Client: The target is a putative transcriptional regulator from Alphaproteobacteria, possibly just one domain of it: MNTHDPALLPLPSDDDTLIRRADVQAYLGIAPQTLARWAHEGQGPRFIKMGSKLVAYRAGDLRRWLETCQISSTI

The starting design is an 84-residue minibinder: SKREKLIKEMEEALLQYLQYYIQRRKKYKKKFSEKKLRKLVKKAIKTYLKENPEPPLDDEDQYFINIVQIFNYLRKVLKKKLSQ

Backbone model:
């Protein structure tokens, strides 16, 4: 259970860098099961299925998704 | 076979991501049909697995590493083809 994170890793500057769903927590602090639930509900960051085994996210898509969330927080 | 199925899954995953990658780049769209991209992906996988016979294909971590390595190679191939 890694809900405490003293520092999140910066998202890679290369927008095409792939980050596995399991690894997103190190960058965004979001649990993989939350990402999975959002994906099932048609919500959350855009993802890429990598065969039957893995789901991955583009760093650029995570960054854009975060910008959408931060627009909400500005209000 | 199980291995053949995994290789086909790699092909589809790489093709899907490569098409997405190209979609956002005007110059690439005009140069690469889906059929040509699939041929490049198949060749890249075959070459990669021939040069890297040791990694197990069904290991989740190694599967991801293989995908990333092959995708990075394909990015270089596409860039080289555009520079001609």
């Amino acid at each position: 259970m890694n809900t405490h994170d003293p520092a999140l890793l910066p998202l890679p500057s290369d927008d095409d860098t792939l980050i596995r769903r399991a690894d997103v927590q190190a960058y965004l602090g979001i649990a993989p099961q939350t990402l999975a639930r959002w994906a099932h509900e048609g919500q959350g960051p855009r993802f890429i299925k990598m065969g039957s085994k893995l789901v991955a996210y583009r760093a650029g898509d995570l960054r854009r998704w975060l910008e959408t969330c931060q627009i909400s927080s500005t209000i | 076979s199980k291995r053949e199925k995994l290789i086909k899954e790699m092909e589809e995953a790489l093709l899907q991501y490569l098409q997405y990658y190209i979609q956002r780049r005007k110059k690439y769209k005009k140069k690469f049909s889906e059929k040509k991209l699939r041929k490049l992906v198949k060749k890249a996988i075959k070459t990669y697995l021939k040069e890297n016979p040791e990694p197990p294909l069904d290991d989740e971590d190694q599967y991801f590493i293989n995908i990333v390595q092959i995708f990075n190679y394909l990015r270089k191939v596409l860039k080289k083809k555009l520079s001609q």

Where do they meet?

Consultant: Binder helices 1 and 4 cover a patch of target strands and loops. There the target offers hydrophobic L18, I48, M50 and L54, basic R20, R46, K53 and R58, and acidic D14 and D16. All structures and binding outcomes here are computed, not measured.

Client: The first trial pairs Y21V with D61G. Binder Y21 rests against target D16, and binder D61 forms a salt bridge with target R20. What happens?

Consultant: Predicted binding is weaker, so the start remains the working design. The variant has no reliable placement. Removing a ring and a charge may cost contacts, and glycine may loosen helix 4.

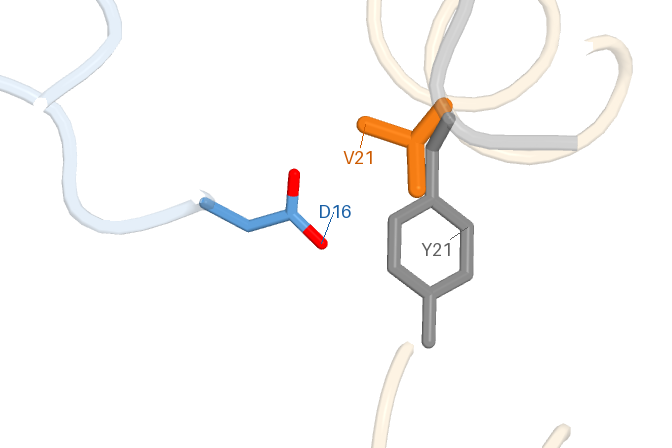
Y21V beside target D16, with the old side chain gray, the new one orange and target residues blue. These views use one predicted model apiece and draw its polar contacts as dashes; the description keeps to bonds found in a majority of the models.

Client: What about R25H with D58Q? Both are binder loop residues: R25 pairs with target D16, and the backbone of D58 hydrogen-bonds to target K53.

Consultant: Predicted affinity is about the same, and neither is kept. H25 hydrogen-bonds to target D16, perhaps standing in for the salt bridge, while Q58 makes no lasting contact.

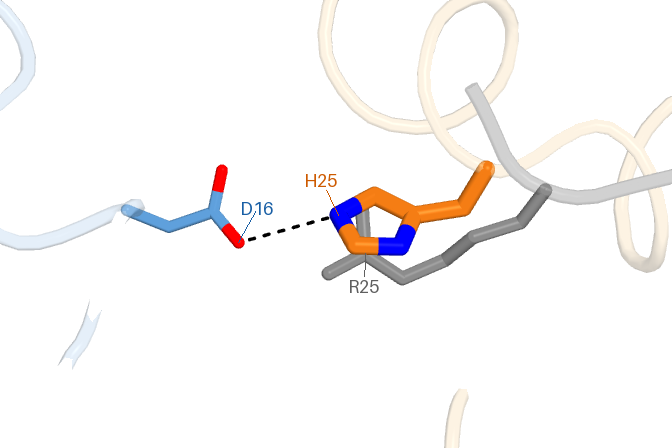
R25H beside target D16.

Client: And Y20I with R24I? Y20, in helix 1, lies against target R46 and R58 and hydrogen-bonds to target D61. Binder R24 sits near target R58 and R64.

Consultant: The modelled interaction gets stronger, and this becomes the working design. I20 contacts target R46, I48 and R58, while I24 only grazes R58. Binder Q16 gains contacts with target F47, I48 and K49, though binder L6 leaves target K53 and E9 loses a hydrogen bond to target S52. Relief of charge repulsion is a plausible reason, but better packing could also contribute.

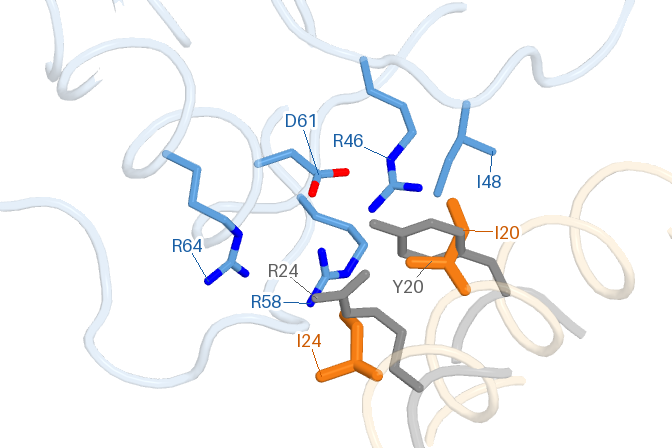
Y20I and R24I with target R46, I48, R58, D61 and R64.

Client: How do R25L and F64L fare? R25 bridges to target D16, and F64, in helix 4, touches target L18, R20, M50 and L54.

Consultant: Predicted affinity falls sharply, and both are dropped. No dependable pose emerges. Leucine may be too small to replace the ring across that patch, although the salt bridge is removed at the same time.

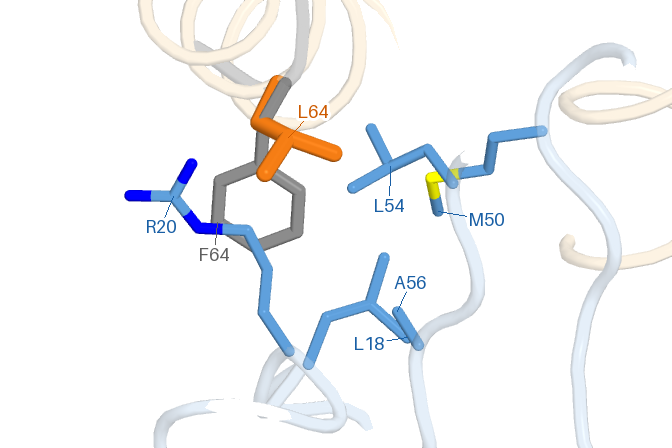
F64L overlaid on the working design's pose, with target L18, R20, M50, L54 and A56.

Client: Next is I20H with Y63R. I20 meets target R46, I48 and R58, and Y63, in helix 4, leans on target M50 and L54.

Consultant: The pair is computed to be highly unfavorable and is discarded. Its placement is uncertain. Both mutations put more polar groups against hydrophobic target side chains, so either could be responsible.

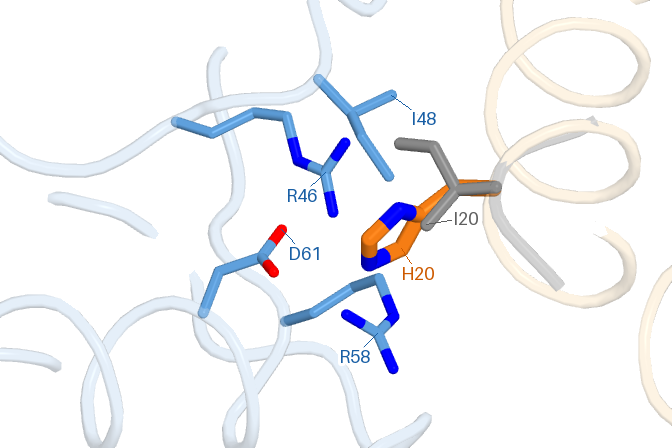
I20H overlaid on the working design's pose, with target R46, I48, R58 and D61.

Client: What of A13T with R75Y? A13, in helix 1, sits against target M50, and R75, in helix 4, forms a salt bridge with target D14.

Consultant: Predicted binding is much weaker, so the working design stands. Without a trustworthy pose, the reasons are tentative: branched threonine may crowd target M50, and tyrosine lacks the charge that suits target D14.

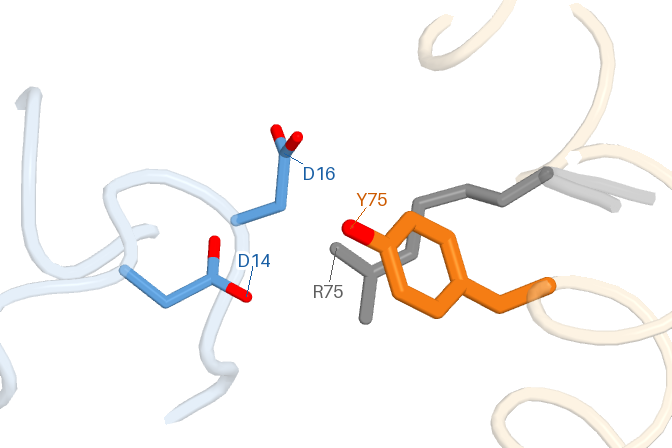
R75Y beside target D14 and D16.

Client: Then Q16M alone? Binder Q16, in helix 1, touches target I48 and hydrogen-bonds to the backbone of target F47 and K49.

Consultant: The modelled interaction hardly changes, and glutamine stays. M16 keeps the contact with target I48 but neither hydrogen bond, suggesting that those bonds add little or that hydrophobic packing compensates.

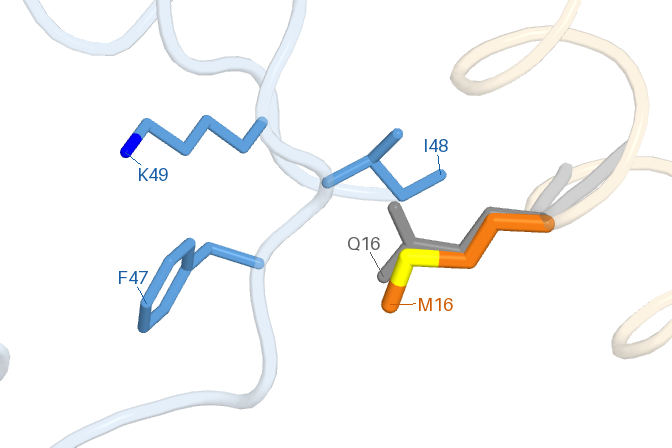
Q16M with target F47, I48 and K49.

Client: What does A13E do, replacing the alanine against target M50?

Consultant: Predicted affinity falls steeply, and alanine is retained. The variant cannot be placed with confidence. Glutamate probably brings too much bulk, as well as a charge, into a snug nonpolar spot.

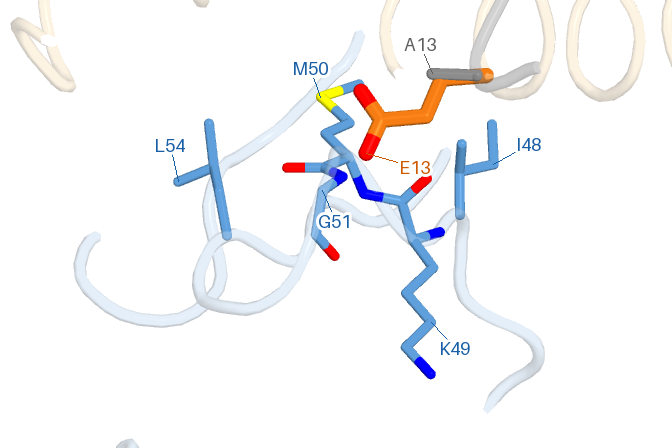
A13E overlaid on the working design's pose, with target I48, K49, M50, G51 and L54.

Client: And Q16E, at the glutamine that meets target I48 and the neighboring backbone?

Consultant: Predicted affinity rises, so E16 joins the working design. It still touches target I48 but loses the backbone hydrogen bonds, so the contacts don't explain the gain. Its negative charge may suit the basic target residues nearby, something methionine cannot offer.

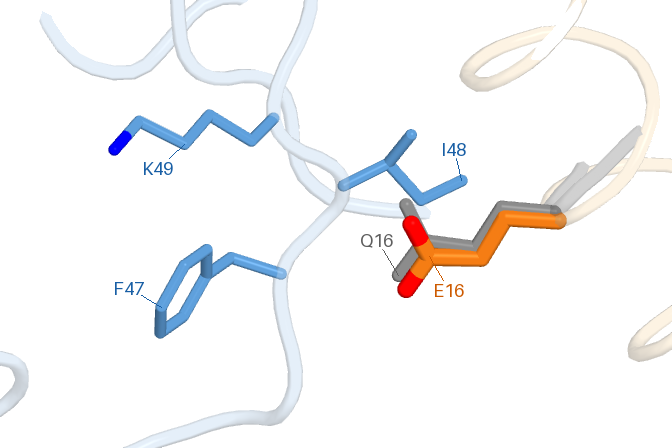
Q16E with target F47, I48 and K49.

Client: This trial combines A13S and D61E. Binder A13 touches target M50, and binder D61 pairs with target R20.

Consultant: The modelled interaction gets far weaker, and neither carries forward. S13 still meets target M50 and adds a hydrogen bond to the backbone of target G51, but E61 scarcely reaches target R20. Binder I20 also loses target R58, and binder F71 loses target D16. Either small extension might shift the fit.

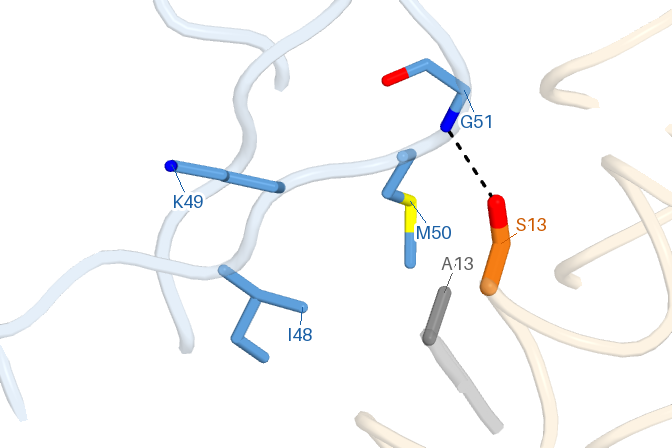
A13S with target I48, K49, M50 and G51.

Client: How about F71R? That helix 4 ring lies against target D16.

Consultant: It is computed to be strongly unfavorable, so F71 stays. R71 hydrogen-bonds to the backbone of target D16 and contacts target L18, while binder Y17 loses those same interactions. Arginine seems to displace a neighbor while bringing charge beside a hydrophobic residue.

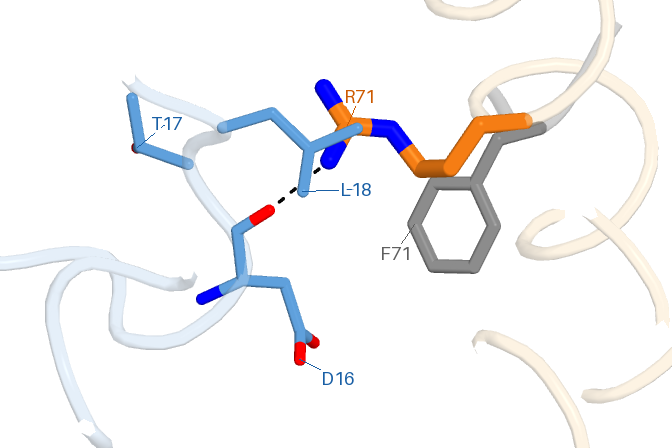
F71R with target D16, T17 and L18.

Client: What follows from I24R with R25Q? In the binder loop, I24 brushes target R58 and R25 pairs with target D16.

Consultant: Predicted binding is weaker, and the pair is set aside. R24 is again close to target R58 and R64, and Q25 has no stable partner. Renewed repulsion, the lost salt bridge or both could account for it.

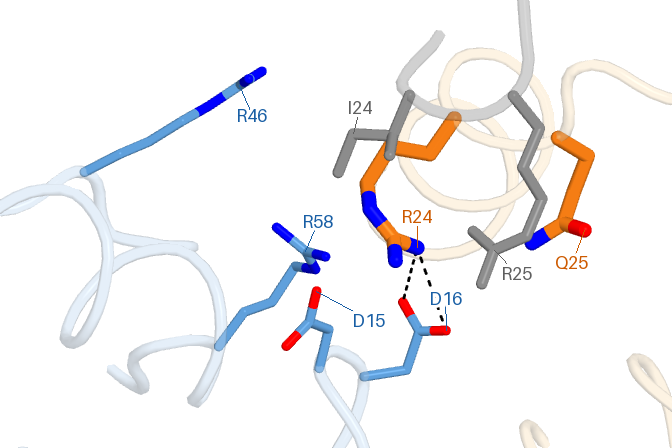
I24R and R25Q with target D15, D16, R46 and R58.

Client: And V68A? This helix 4 valine only just reaches target L18.

Consultant: Predicted affinity falls, so valine remains. A68 makes no persistent target contact. Even a marginal valine may help fill the hydrophobic interface or support the side chains around it.

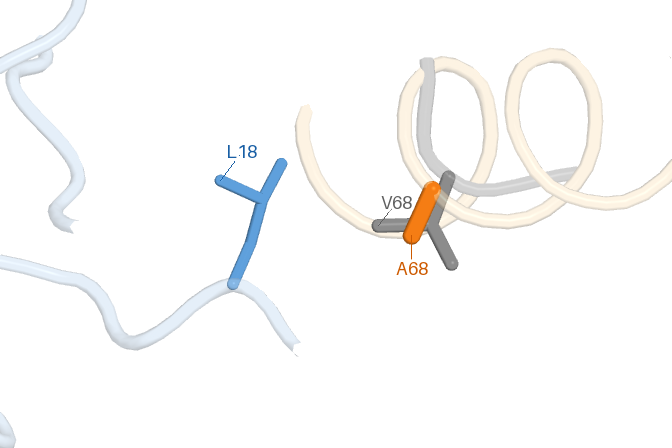
V68A beside target L18.

Client: Now Y17L, in helix 1. Y17 contacts target L18, I48 and R58 and hydrogen-bonds to the backbone of target D16.

Consultant: Predicted binding is stronger, and the working design takes L17. It keeps the packing without the hydrogen bond. Binder V68 and F71 now settle against target L18, and Y63 hydrogen-bonds to the backbone of target M50, while I20 loses target I48 and Y21 loses target D16. The smaller residue may let helix 4 sit closer.

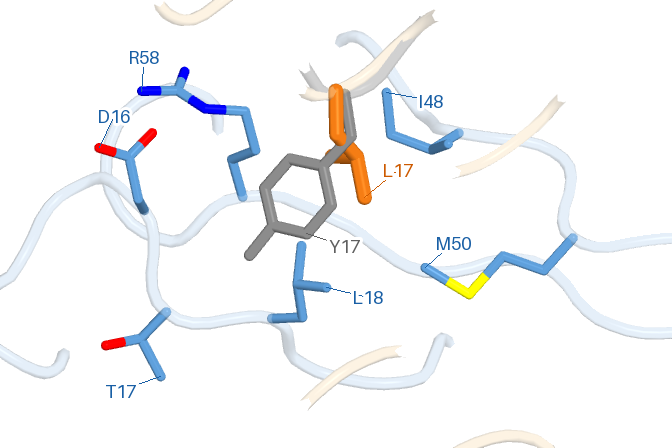
Y17L with target D16, T17, L18, I48, M50 and R58.

Client: What about A13W, at the alanine facing target M50?

Consultant: The modelled interaction gets much weaker, and the mutation is rejected. There is no convincing pose. Tryptophan probably cannot fit, consistent with the other enlargements tried here.

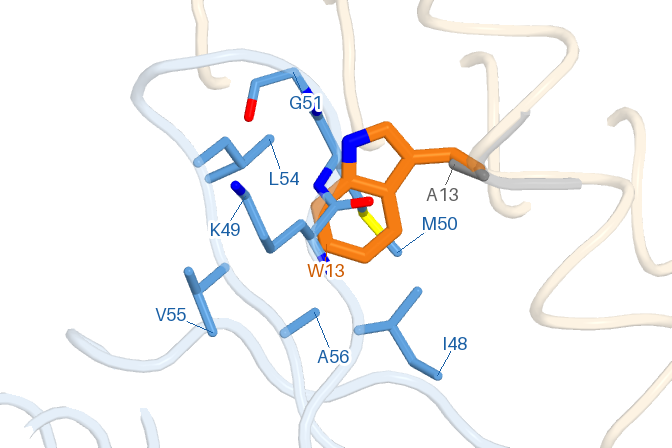
A13W overlaid on the working design's pose, with target residues including I48, M50, G51 and L54.

Client: How does Y28L with Y63M do? Y28, in helix 2, has no regular target contact. Y63 touches target M50 and L54 and hydrogen-bonds to the M50 backbone.

Consultant: The combination is computed to be favorable, and both enter the working design. L28 has no regular contact either, and M63 keeps only target L54. Binder E16 gains a salt bridge with target R46, while F64 loses target L54 and F71 loses target L18. A small repositioning that allows the bridge could explain it, but neither mutation can be credited alone.

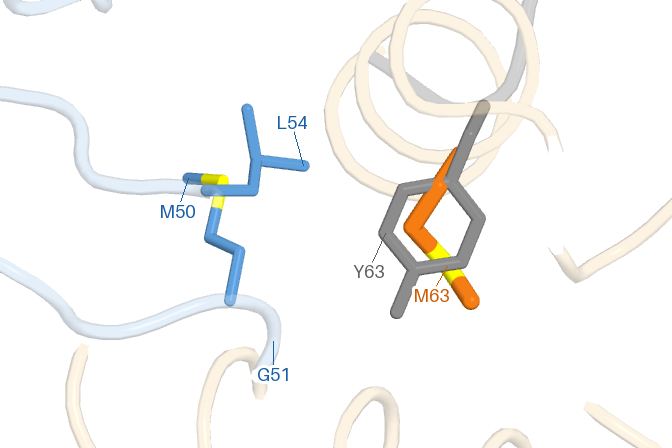
Y63M with target M50, G51 and L54.

Client: And E60N? E60, in helix 4, forms a salt bridge with target R20 and touches target K53.

Consultant: Predicted binding is essentially unchanged, and E60 stays. N60 rests against target L54 instead. The bridge may be dispensable because binder D61 can also pair with target R20.

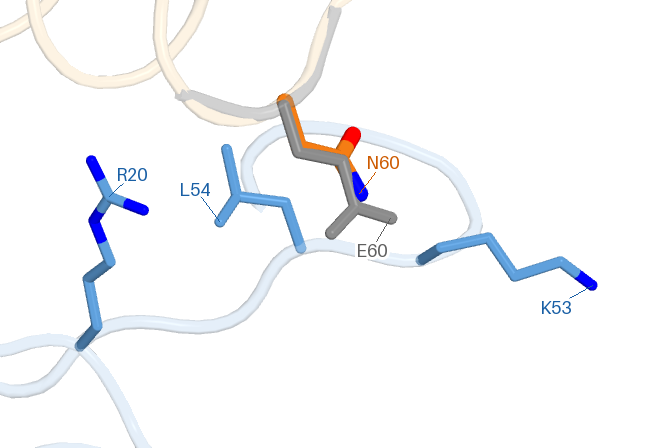
E60N with target R20, K53 and L54.

Client: Which design is best overall?

Consultant: The one carrying Q16E, Y17L, Y20I, R24I, Y28L and Y63M, whose predicted binding is far stronger than the start's, with a confidently modelled interface: SKREKLIKEMEEALLELLQIYIQIRKKLKKKFSEKKLRKLVKKAIKTYLKENPEPPLDDEDQMFINIVQIFNYLRKVLKKKLSQ

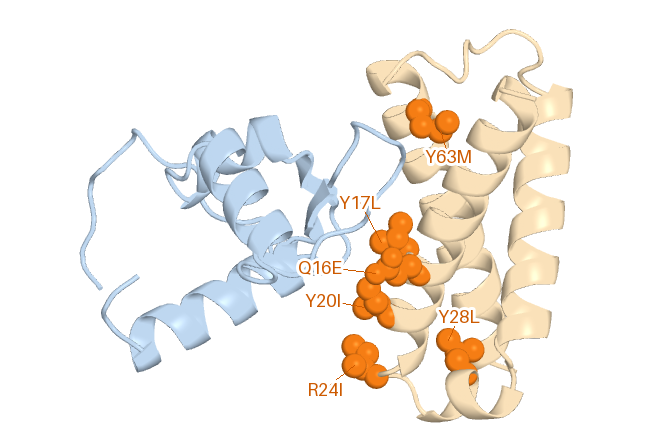
The whole final complex, with the target pale blue, the binder pale orange and side chains that differ from the start as orange spheres.

Client: So what does this target want from a binder?

Consultant: The predictions favor a closely fitted hydrophobic center. On helix 1, that means tiny A13 against target M50, aliphatic L17 against target L18 and I48, and I20 along target R46 and R58. On helix 4, aromatic F64 spans target L18, R20 and M50, supported by nonpolar M63, I67, V68 and F71. The evidence for binder positions 20, 63 and 64 comes from paired mutations, and I67 is untested.

Around that center, they favor complementary charges: binder E16 near target R46, binder D61 and the more replaceable E60 near target R20, and binder R75 near target D14, though no trial isolates D61 or R75.

They argue against enlarging binder position 13, trimming 68 to alanine, placing arginine at 71 and, probably, placing a positive charge at 24. An added hydrogen bond is no guarantee of higher predicted affinity here, where fit and charge appear to matter more.